# Reading a nanobody interface, swap by swap

The target is a bacterial GIY-YIG domain-containing protein, or possibly one domain of it: MWYVYVLISEMDGRRYIGCSGDLQRRMREHEDGMVASTRARRPLKLIHTEQFGSRIDAMKREKFFKTGKGREFLKLSGF

The starting binder is a 113-residue nanobody: QVQLQESGGGLVQPGGSLRLSCAASGTTSIIPVMGWYRQAPGKERELVASIVGDTWTQYAESVEGRFTISRDNVKNTLYLQMNSLKPEDTAMYYCRDLTRGSWGQGTQVTVSS

Predicted starting complex, target first:
Amino acid sequence: MWYVYVLISEMDGRRYIGCSGDLQRRMREHEDGMVASTRARRPLKLIHTEQFGSRIDAMKREKFFKTGKGREFLKLSGF
Amino acid sequence: QVQLQESGGGLVQPGGSLRLSCAASGTTSIIPVMGWYRQAPGKERELVASIVGDTWTQYAESVEGRFTISRDNVKNTLYLQMNSLKPEDTAMYYCRDLTRGSWGQGTQVTVSS
């Protein structure tokens, strides 16, 4: 199983979007400062997840959320 | 489809404790992300706590230090231990599968003297 996830930084109020095959480990990595792109942006709050049967589908969804249309979708959905 | 059923709500005095339960059925696998939400009269439903896997948790600031989310994967059950309850905690409490978006029916928690 693969997951797309959306974090919100309490430091800057902006989103971070990623995907992972092990969501619990990945959340721990973000929390522990092991992810360079979010280390300085902690604390982070998990606000959205989506589950996929394949890595490729999760990566496509992650890419969509990083577009202007994807950001608009997240905003309208309350994320 | 996963079906979720909450229990354990009730009337309690300020400073009291309750433990909410949420039984999940319709699946044999662990639900990856689960949480508790609440809705007070006249307010929107808000996230109280969530858990990813077995051990990664997050809490609303208003309940941090007082509430503990946990799960029992053998019973397929999610818990919310609520301590030091305040009148402001009065709400309908809902269990949610955050991966699929499914909701339970809710259980009422009322904190009054």
């Amino acid at each position: 199983m693969w997951y797309v996830y959306v974090l919100i930084s309490e430091m800057d109020g902006r989103r971070y979007i990623g995907c992972s095959g092990d969501l619990q480990r990945r959340m721990r990595e973000h929390e522990d400062g092991m992810v360079a792109s979010t280390r300085a942006r902690r604390p982070l709050k998990l606000i959205h997840t989506e589950q996929f049967g394949s890595r490729i589908d999760a990566m496509k969804r992650e890419k969509f959320f990083k577009t202007g249309k994807g950001r608009e979708f997240l905003k309208l959905s309350g994320f | 489809q996963v079906q979720l059923q909450e229990s354990g709500g009730g009337l309690v005095q300020p400073g009291g404790s309750l433990r909410l339960s949420c039984a999940a059925s319709g699946t044999t696998s662990i639900i990856p992300v689960m949480g508790w939400y609440r809705q007070a009269p006249g307010k929107e439903r808000e996230l109280v706590a969530s858990i990813v896997g077995d051990t990664w948790t997050q809490y609303a600031e208003s309940v941090e230090g007082r509430f503990t989310i946990s799960r029992d994967n053998v019973k397929n059950t999610l818990y919310l231990q609520m301590n030091s309850l305040k009148p402001e905690d009065t709400a309908m409490y809902y269990c949610r599968d955050l991966t699929r978006g499914s909701w339970g029916q809710g259980t009422q928690v009322t904190v009054s003297s």

Numbering runs sequentially along each chain, without an antibody scheme. All structures and binding outcomes here come from a model, and none is measured.

The site spans a target helix, bearing Leu23, Gln24, Met27, Arg28 and Glu31, and strands bearing Tyr3, Leu46, Thr49 and Gln51. The binder's CDR2 loop meets the helix and Leu46, CDR1 sits by Tyr3, and CDR3 lies along Thr49 and Gln51. Every swap is made in the binder and compared with the current lead, initially the starting design.

## Step 1: G53L

Problem: Gly53 in CDR2 only grazes target Gln24. Is G53L predicted to strengthen or weaken binding?

Solution: It is predicted to weaken it, and the model cannot place the binder reliably. Leucine may need more room than this spot offers. The lead is unchanged.

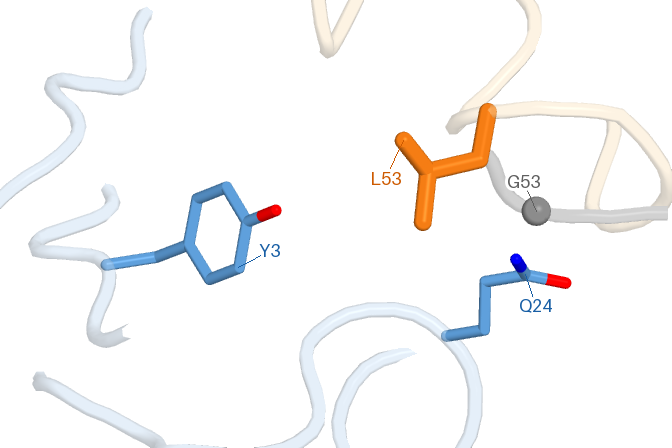
G53L near target Tyr3 and Gln24, with the old side chain gray, the new one orange and target residues blue. Dashes in these pictures mark polar contacts in a single prediction; only those that persist from model to model count as bonds in the text.

## Step 2: G53H

Problem: G53H puts a polar ring in place of the same glycine beside target Gln24. Does the variant lose or gain predicted affinity?

Solution: It loses predicted affinity, again without a dependable pose. Polar and greasy replacements fare alike, which suggests a problem of size or backbone shape. Gly53 stays.

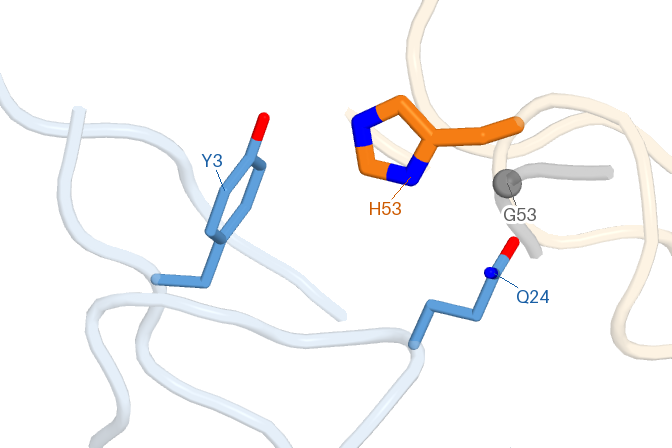
G53H with target Tyr3 and Gln24.

## Step 3: V33I

Problem: Val33 in CDR1 brushes target Leu23 and Thr49. Would V33I hurt the binder's modelled grip?

Solution: No, predicted binding holds about steady. Isoleucine rests against target Tyr3, Leu23 and Thr49, but the closer contact brings no clear benefit, so the lead keeps valine.

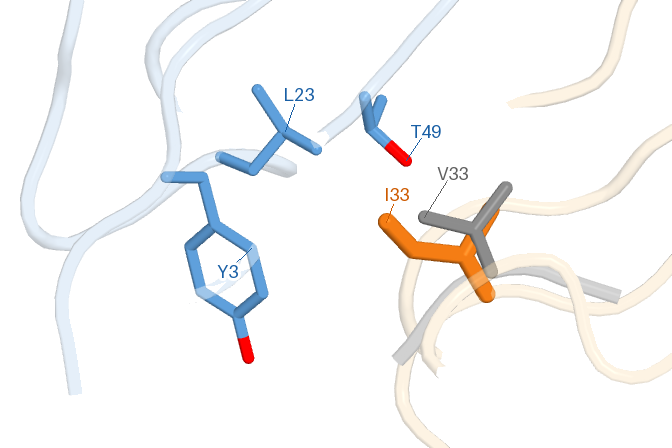
V33I with target Tyr3, Leu23 and Thr49.

## Step 4: R100S

Problem: Arg100 in CDR3 makes only glancing contact with target Gln51. Does R100S improve predicted binding?

Solution: No, it makes predicted binding worse and leaves the pose uncertain. Arginine's reach or charge may matter more than its light contact suggests, and it stays.

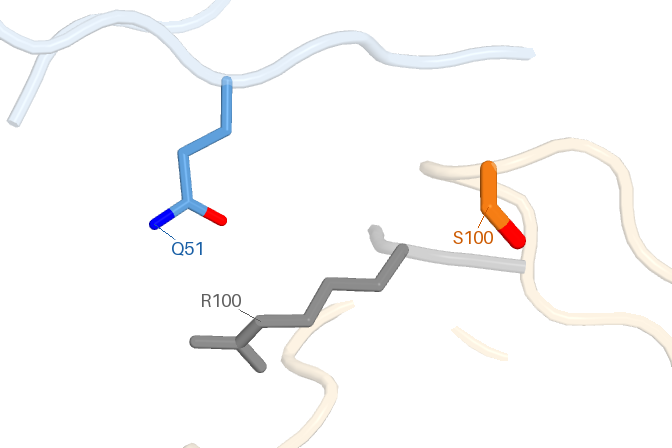
R100S with target Gln51.

## Step 5: T99G

Problem: Thr99 in CDR3 leans against target Gln51. Is T99G predicted to strengthen or weaken binding?

Solution: It is predicted to strengthen it greatly, and T99G joins the lead. Gly99 forms a backbone-to-backbone hydrogen bond with target Gln51, while binder Val33 settles against target Tyr3. Removing the branched side chain probably lets the loop draw close enough to pair with the target's strand.

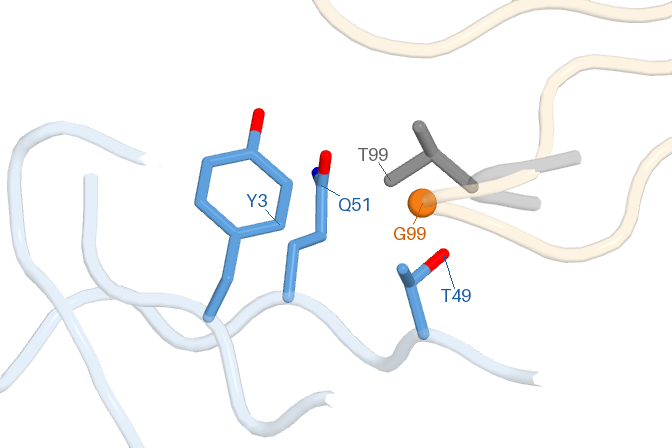
T99G with target Tyr3, Thr49 and Gln51.

## Step 6: Q58W

Problem: Gln58 in CDR2 lies against target Leu46 and hydrogen-bonds to its backbone. Does Q58W lose or gain predicted affinity?

Solution: It loses a great deal of predicted affinity, and no trustworthy pose emerges. A rigid indole probably cannot match the reach and bonding geometry of glutamine's slim amide. The swap is dropped.

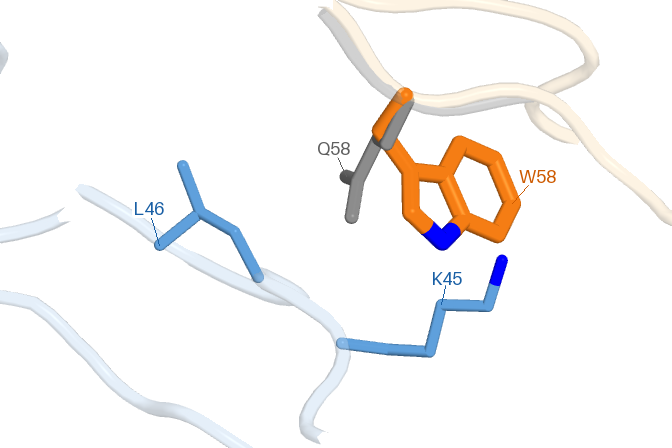
Q58W laid onto the lead's pose, with target Lys45 and Leu46.

## Step 7: S29E and P32L

Problem: In CDR1, Ser29 has no lasting target contact, and Pro32 rests on target Tyr3. Would S29E with P32L hurt the modelled grip?

Solution: No, the pair improves the predicted grip, and both swaps enter the lead. Glu29 skims target Met1, and Leu32 keeps the Tyr3 contact. Leucine may fit the aromatic ring better, or glutamate may favor the target's positively charged amino terminus. Neither is tested alone, so the credit cannot be assigned.

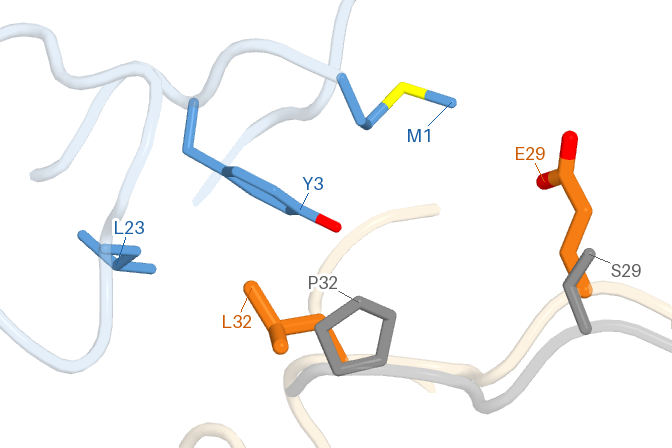
S29E and P32L with target Met1, Tyr3 and Leu23.

## Step 8: L98E

Problem: Leu98 in CDR3 hydrogen-bonds through its backbone to target Thr49. Does L98E improve predicted binding?

Solution: Yes, predicted binding improves, and L98E is carried forward. Glu98 only brushes Thr49, while binder Val52 picks up contact with target Met27. A charged side chain may suit this spot better than a greasy one, though the contacts offer no clear explanation.

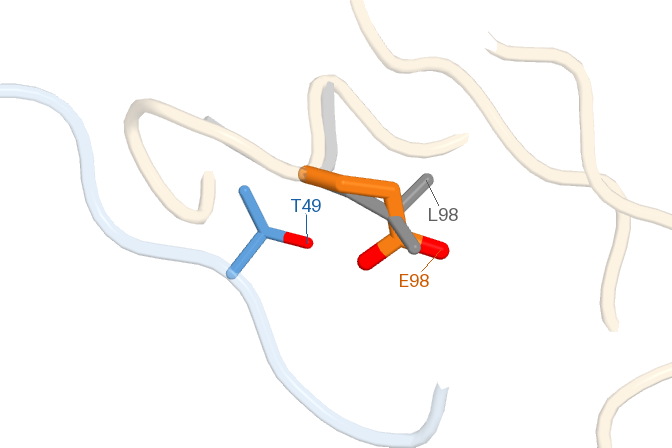
L98E with target Thr49.

## Step 9: Q58E and Y59F

Problem: Gln58 touches target Leu46 and bonds to its backbone, while Tyr59 uses its own backbone to bond to target Lys45. Is Q58E with Y59F predicted to strengthen or weaken binding?

Solution: The pair is predicted to weaken it sharply and is discarded. Glu58 keeps the Leu46 contacts and adds one with Lys45, but Phe59 merely grazes Lys45. Binder Trp56 now touches target Glu31 without hydrogen-bonding to it, and binder Glu98 gains a backbone bond to target Thr49. The lost bonds may outweigh the gains, but either swap could be responsible.

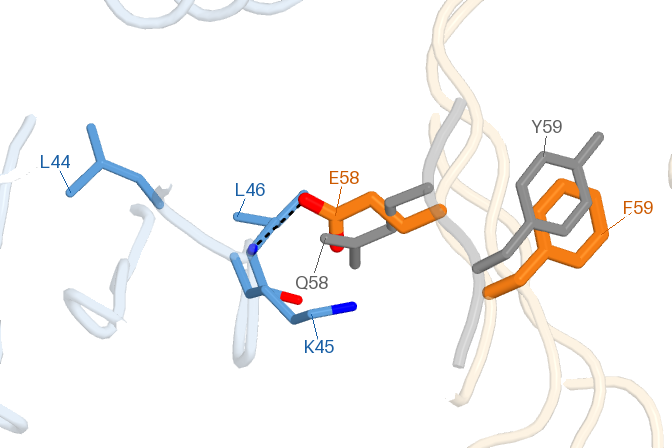
Q58E and Y59F with target Leu44, Lys45 and Leu46.

## Step 10: E98H

Problem: Glu98 sits lightly against target Thr49. Does E98H lose or gain predicted affinity?

Solution: It loses predicted affinity heavily, so Glu98 stays. His98 makes the backbone hydrogen bond to Thr49 that leucine made, yet both rank below glutamate. That bond evidently does not decide the outcome, and negative charge may count for more.

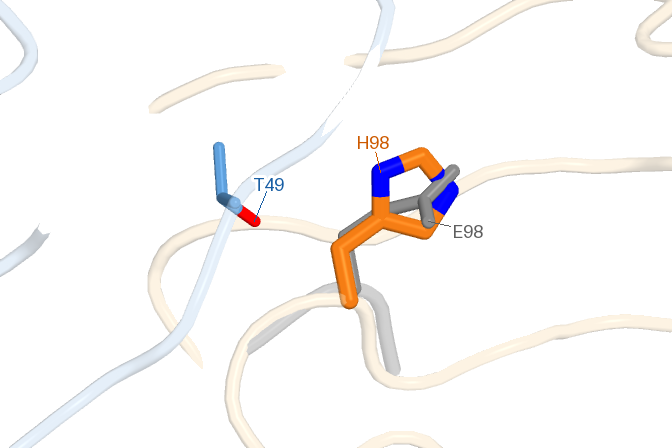
E98H with target Thr49.

## Step 11: G53Y

Problem: Gly53 still just skims target Gln24. Would G53Y hurt the current lead's modelled grip?

Solution: Yes, predicted binding is far weaker, and the model finds no convincing pose. Tyrosine plausibly crowds the space between loop and helix. The lead keeps glycine.

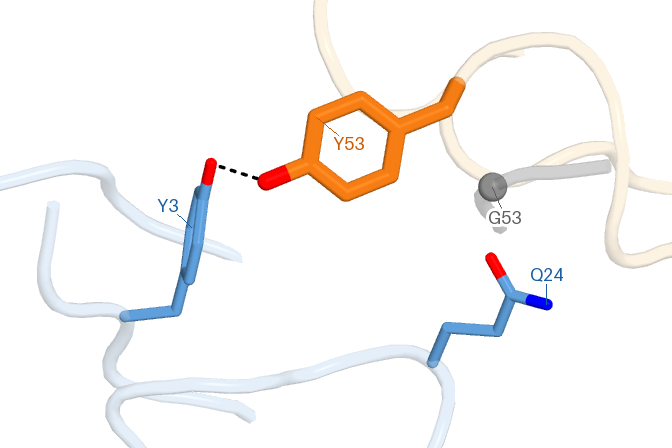
G53Y with target Tyr3 and Gln24.

## Step 12: D54H

Problem: The backbone of Asp54 in CDR2 hydrogen-bonds to target Gln24. Does D54H improve predicted binding?

Solution: No, it makes predicted binding much worse and is set aside. The binder shifts, His54 finds no stable contact, and binder Tyr59 loses its bond to target Lys45. Although Asp54 bonds through its backbone, its small acidic side chain may hold the loop in the necessary shape.

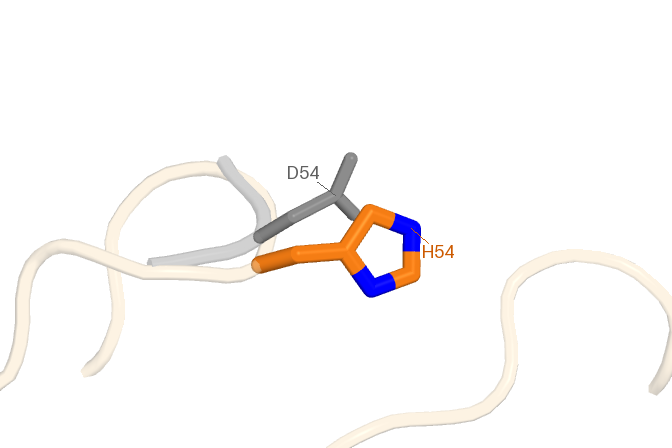
D54H with the old binder laid onto the new pose and no target residue near enough to draw.

## Step 13: V33I and T55L

Problem: Val33 now rests against target Tyr3 and Thr49, while Thr55 in CDR2 only brushes target Gln24 and Arg28. Is V33I with T55L predicted to strengthen or weaken binding?

Solution: The pair is predicted to weaken it severely, and neither swap is kept. Ile33 adds contact with target Leu23, and the backbones of binder Leu55 and Glu98 bond to target Gln24 and Thr49, respectively. However, binder Val52 loses target Met27. V33I was neutral earlier, which casts suspicion on a greasy leucine beside polar residues, but the lead has since changed, so blame is uncertain.

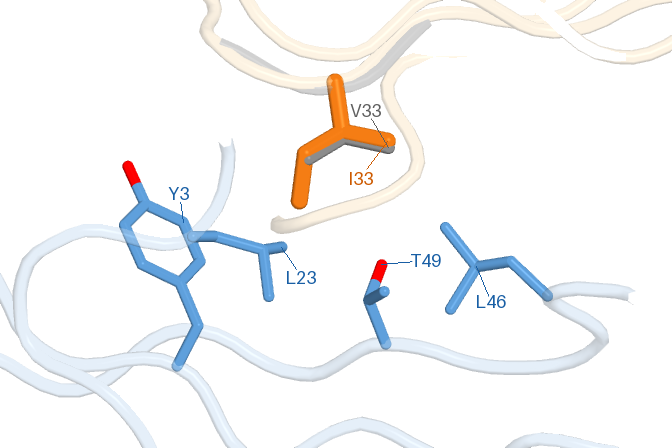
V33I with target Tyr3, Leu23, Leu46 and Thr49.

## Step 14: V52L

Problem: Val52 in CDR2 nestles against Leu23, Gln24 and Met27 on the target helix. Does V52L lose or gain predicted affinity?

Solution: It loses much of its predicted affinity, so valine stays. Leu52 touches the same residues, binder Leu32 gains target Leu23 and Gln24, and binder Gln58 gains target Lys45. But binder Asp54 loses its backbone bond to Gln24. The longer side chain probably nudges the loop out of position.

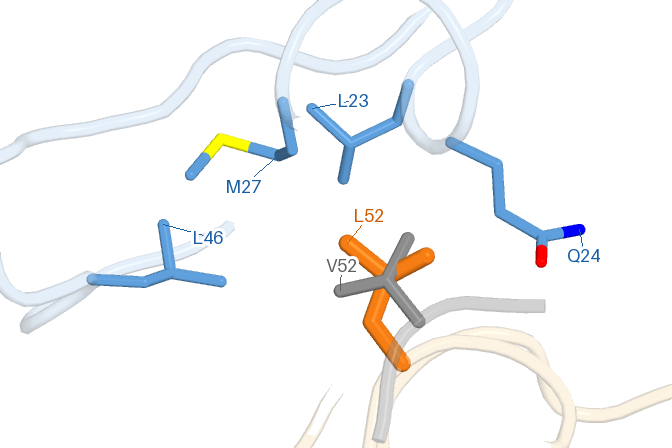
V52L with target Leu23, Gln24, Met27 and Leu46.

## Step 15: G53R

Problem: G53R puts a long, positive side chain where glycine lightly meets target Gln24. Would it hurt the modelled grip?

Solution: Yes, predicted binding drops steeply, with no reliable pose, and the lead stands. Greasy, polar, aromatic and charged replacements have all done worse here, suggesting tight space or a backbone bend that favors glycine.

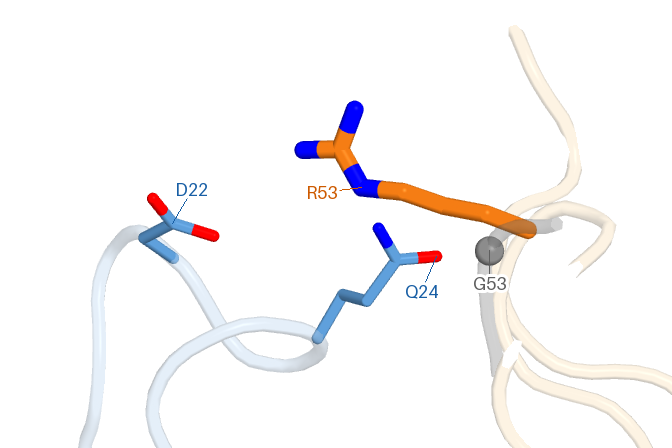
G53R laid onto the lead's pose, with target Asp22 and Gln24.

## Step 16: Q58V

Problem: Gln58 provides both side-chain contact and a hydrogen bond at target Leu46. Does Q58V improve predicted binding?

Solution: No, predicted binding is far worse and the placement doubtful, so Gln58 remains. Valine is short and has no side-chain hydrogen-bond donor. With both a larger and a smaller residue faring poorly, glutamine's length and amide seem to matter.

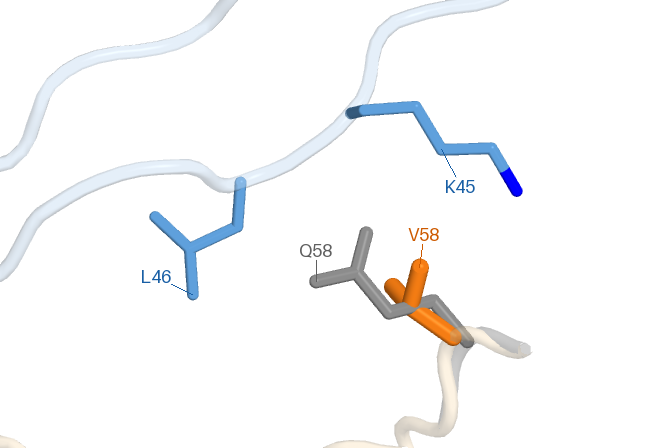
Q58V laid onto the lead's pose, with target Lys45 and Leu46.

## Step 17: D54W

Problem: Asp54 links the CDR2 backbone to target Gln24. Is D54W predicted to strengthen or weaken binding?

Solution: It is predicted to weaken it greatly and is not kept. The binder adopts a different pose, with Trp54 against target Leu46 and bonded to its backbone. As with histidine, replacing aspartate with a ring seems to unsettle the original fit.

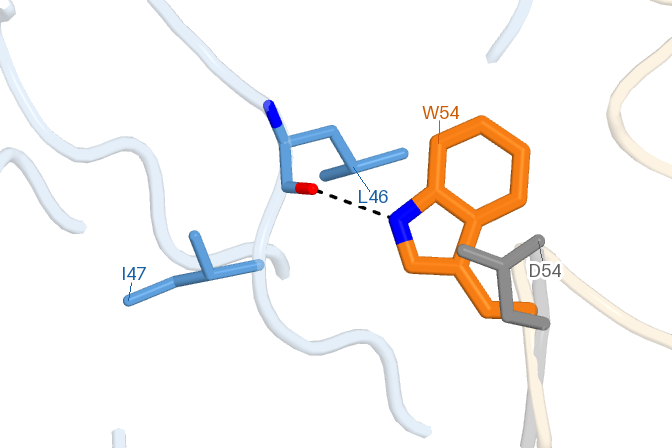
D54W with the old binder laid onto the new pose, alongside target Leu46 and Ile47.

## The final design

The best design is the lead from step 8, carrying S29E, P32L, L98E and T99G: QVQLQESGGGLVQPGGSLRLSCAASGTTEIILVMGWYRQAPGKERELVASIVGDTWTQYAESVEGRFTISRDNVKNTLYLQMNSLKPEDTAMYYCRDEGRGSWGQGTQVTVSS

Its predicted binding is far better than the starting design's, and its interface is modelled with confidence.

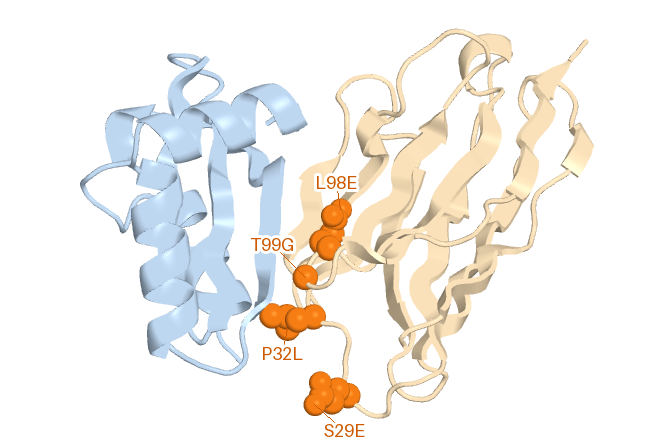
The final complex, with the target pale blue, the binder pale orange and the changed side chains as orange spheres.

## What this target wants

The predictions favor preserving CDR2. Compact Val52 fits against target Leu23, Gln24 and Met27, with glycine at binder position 53 and Asp54 bonding through its backbone to Gln24. Binder Trp56, never varied, covers target Met27 and Leu46 and bonds to Glu31. Binder Gln58 offers an amide to the backbone of target Leu46, and the backbone of binder Tyr59 bonds to target Lys45.

In CDR1, the model favors aliphatic Leu32 and Val33 against target Tyr3, with Leu32 tested only alongside Glu29. In CDR3, it favors acidic Glu98, a glycine at 99 that allows backbone pairing with target Gln51, and long Arg100 lying against that same residue.

The predictions argue against added bulk at binder positions 52 to 54, replacing Gln58, histidine at 98 and serine at 100. They also disfavor the pairs Q58E with Y59F and V33I with T55L. Extra contacts alone are a poor guide here, since several variants add them and still lose predicted affinity.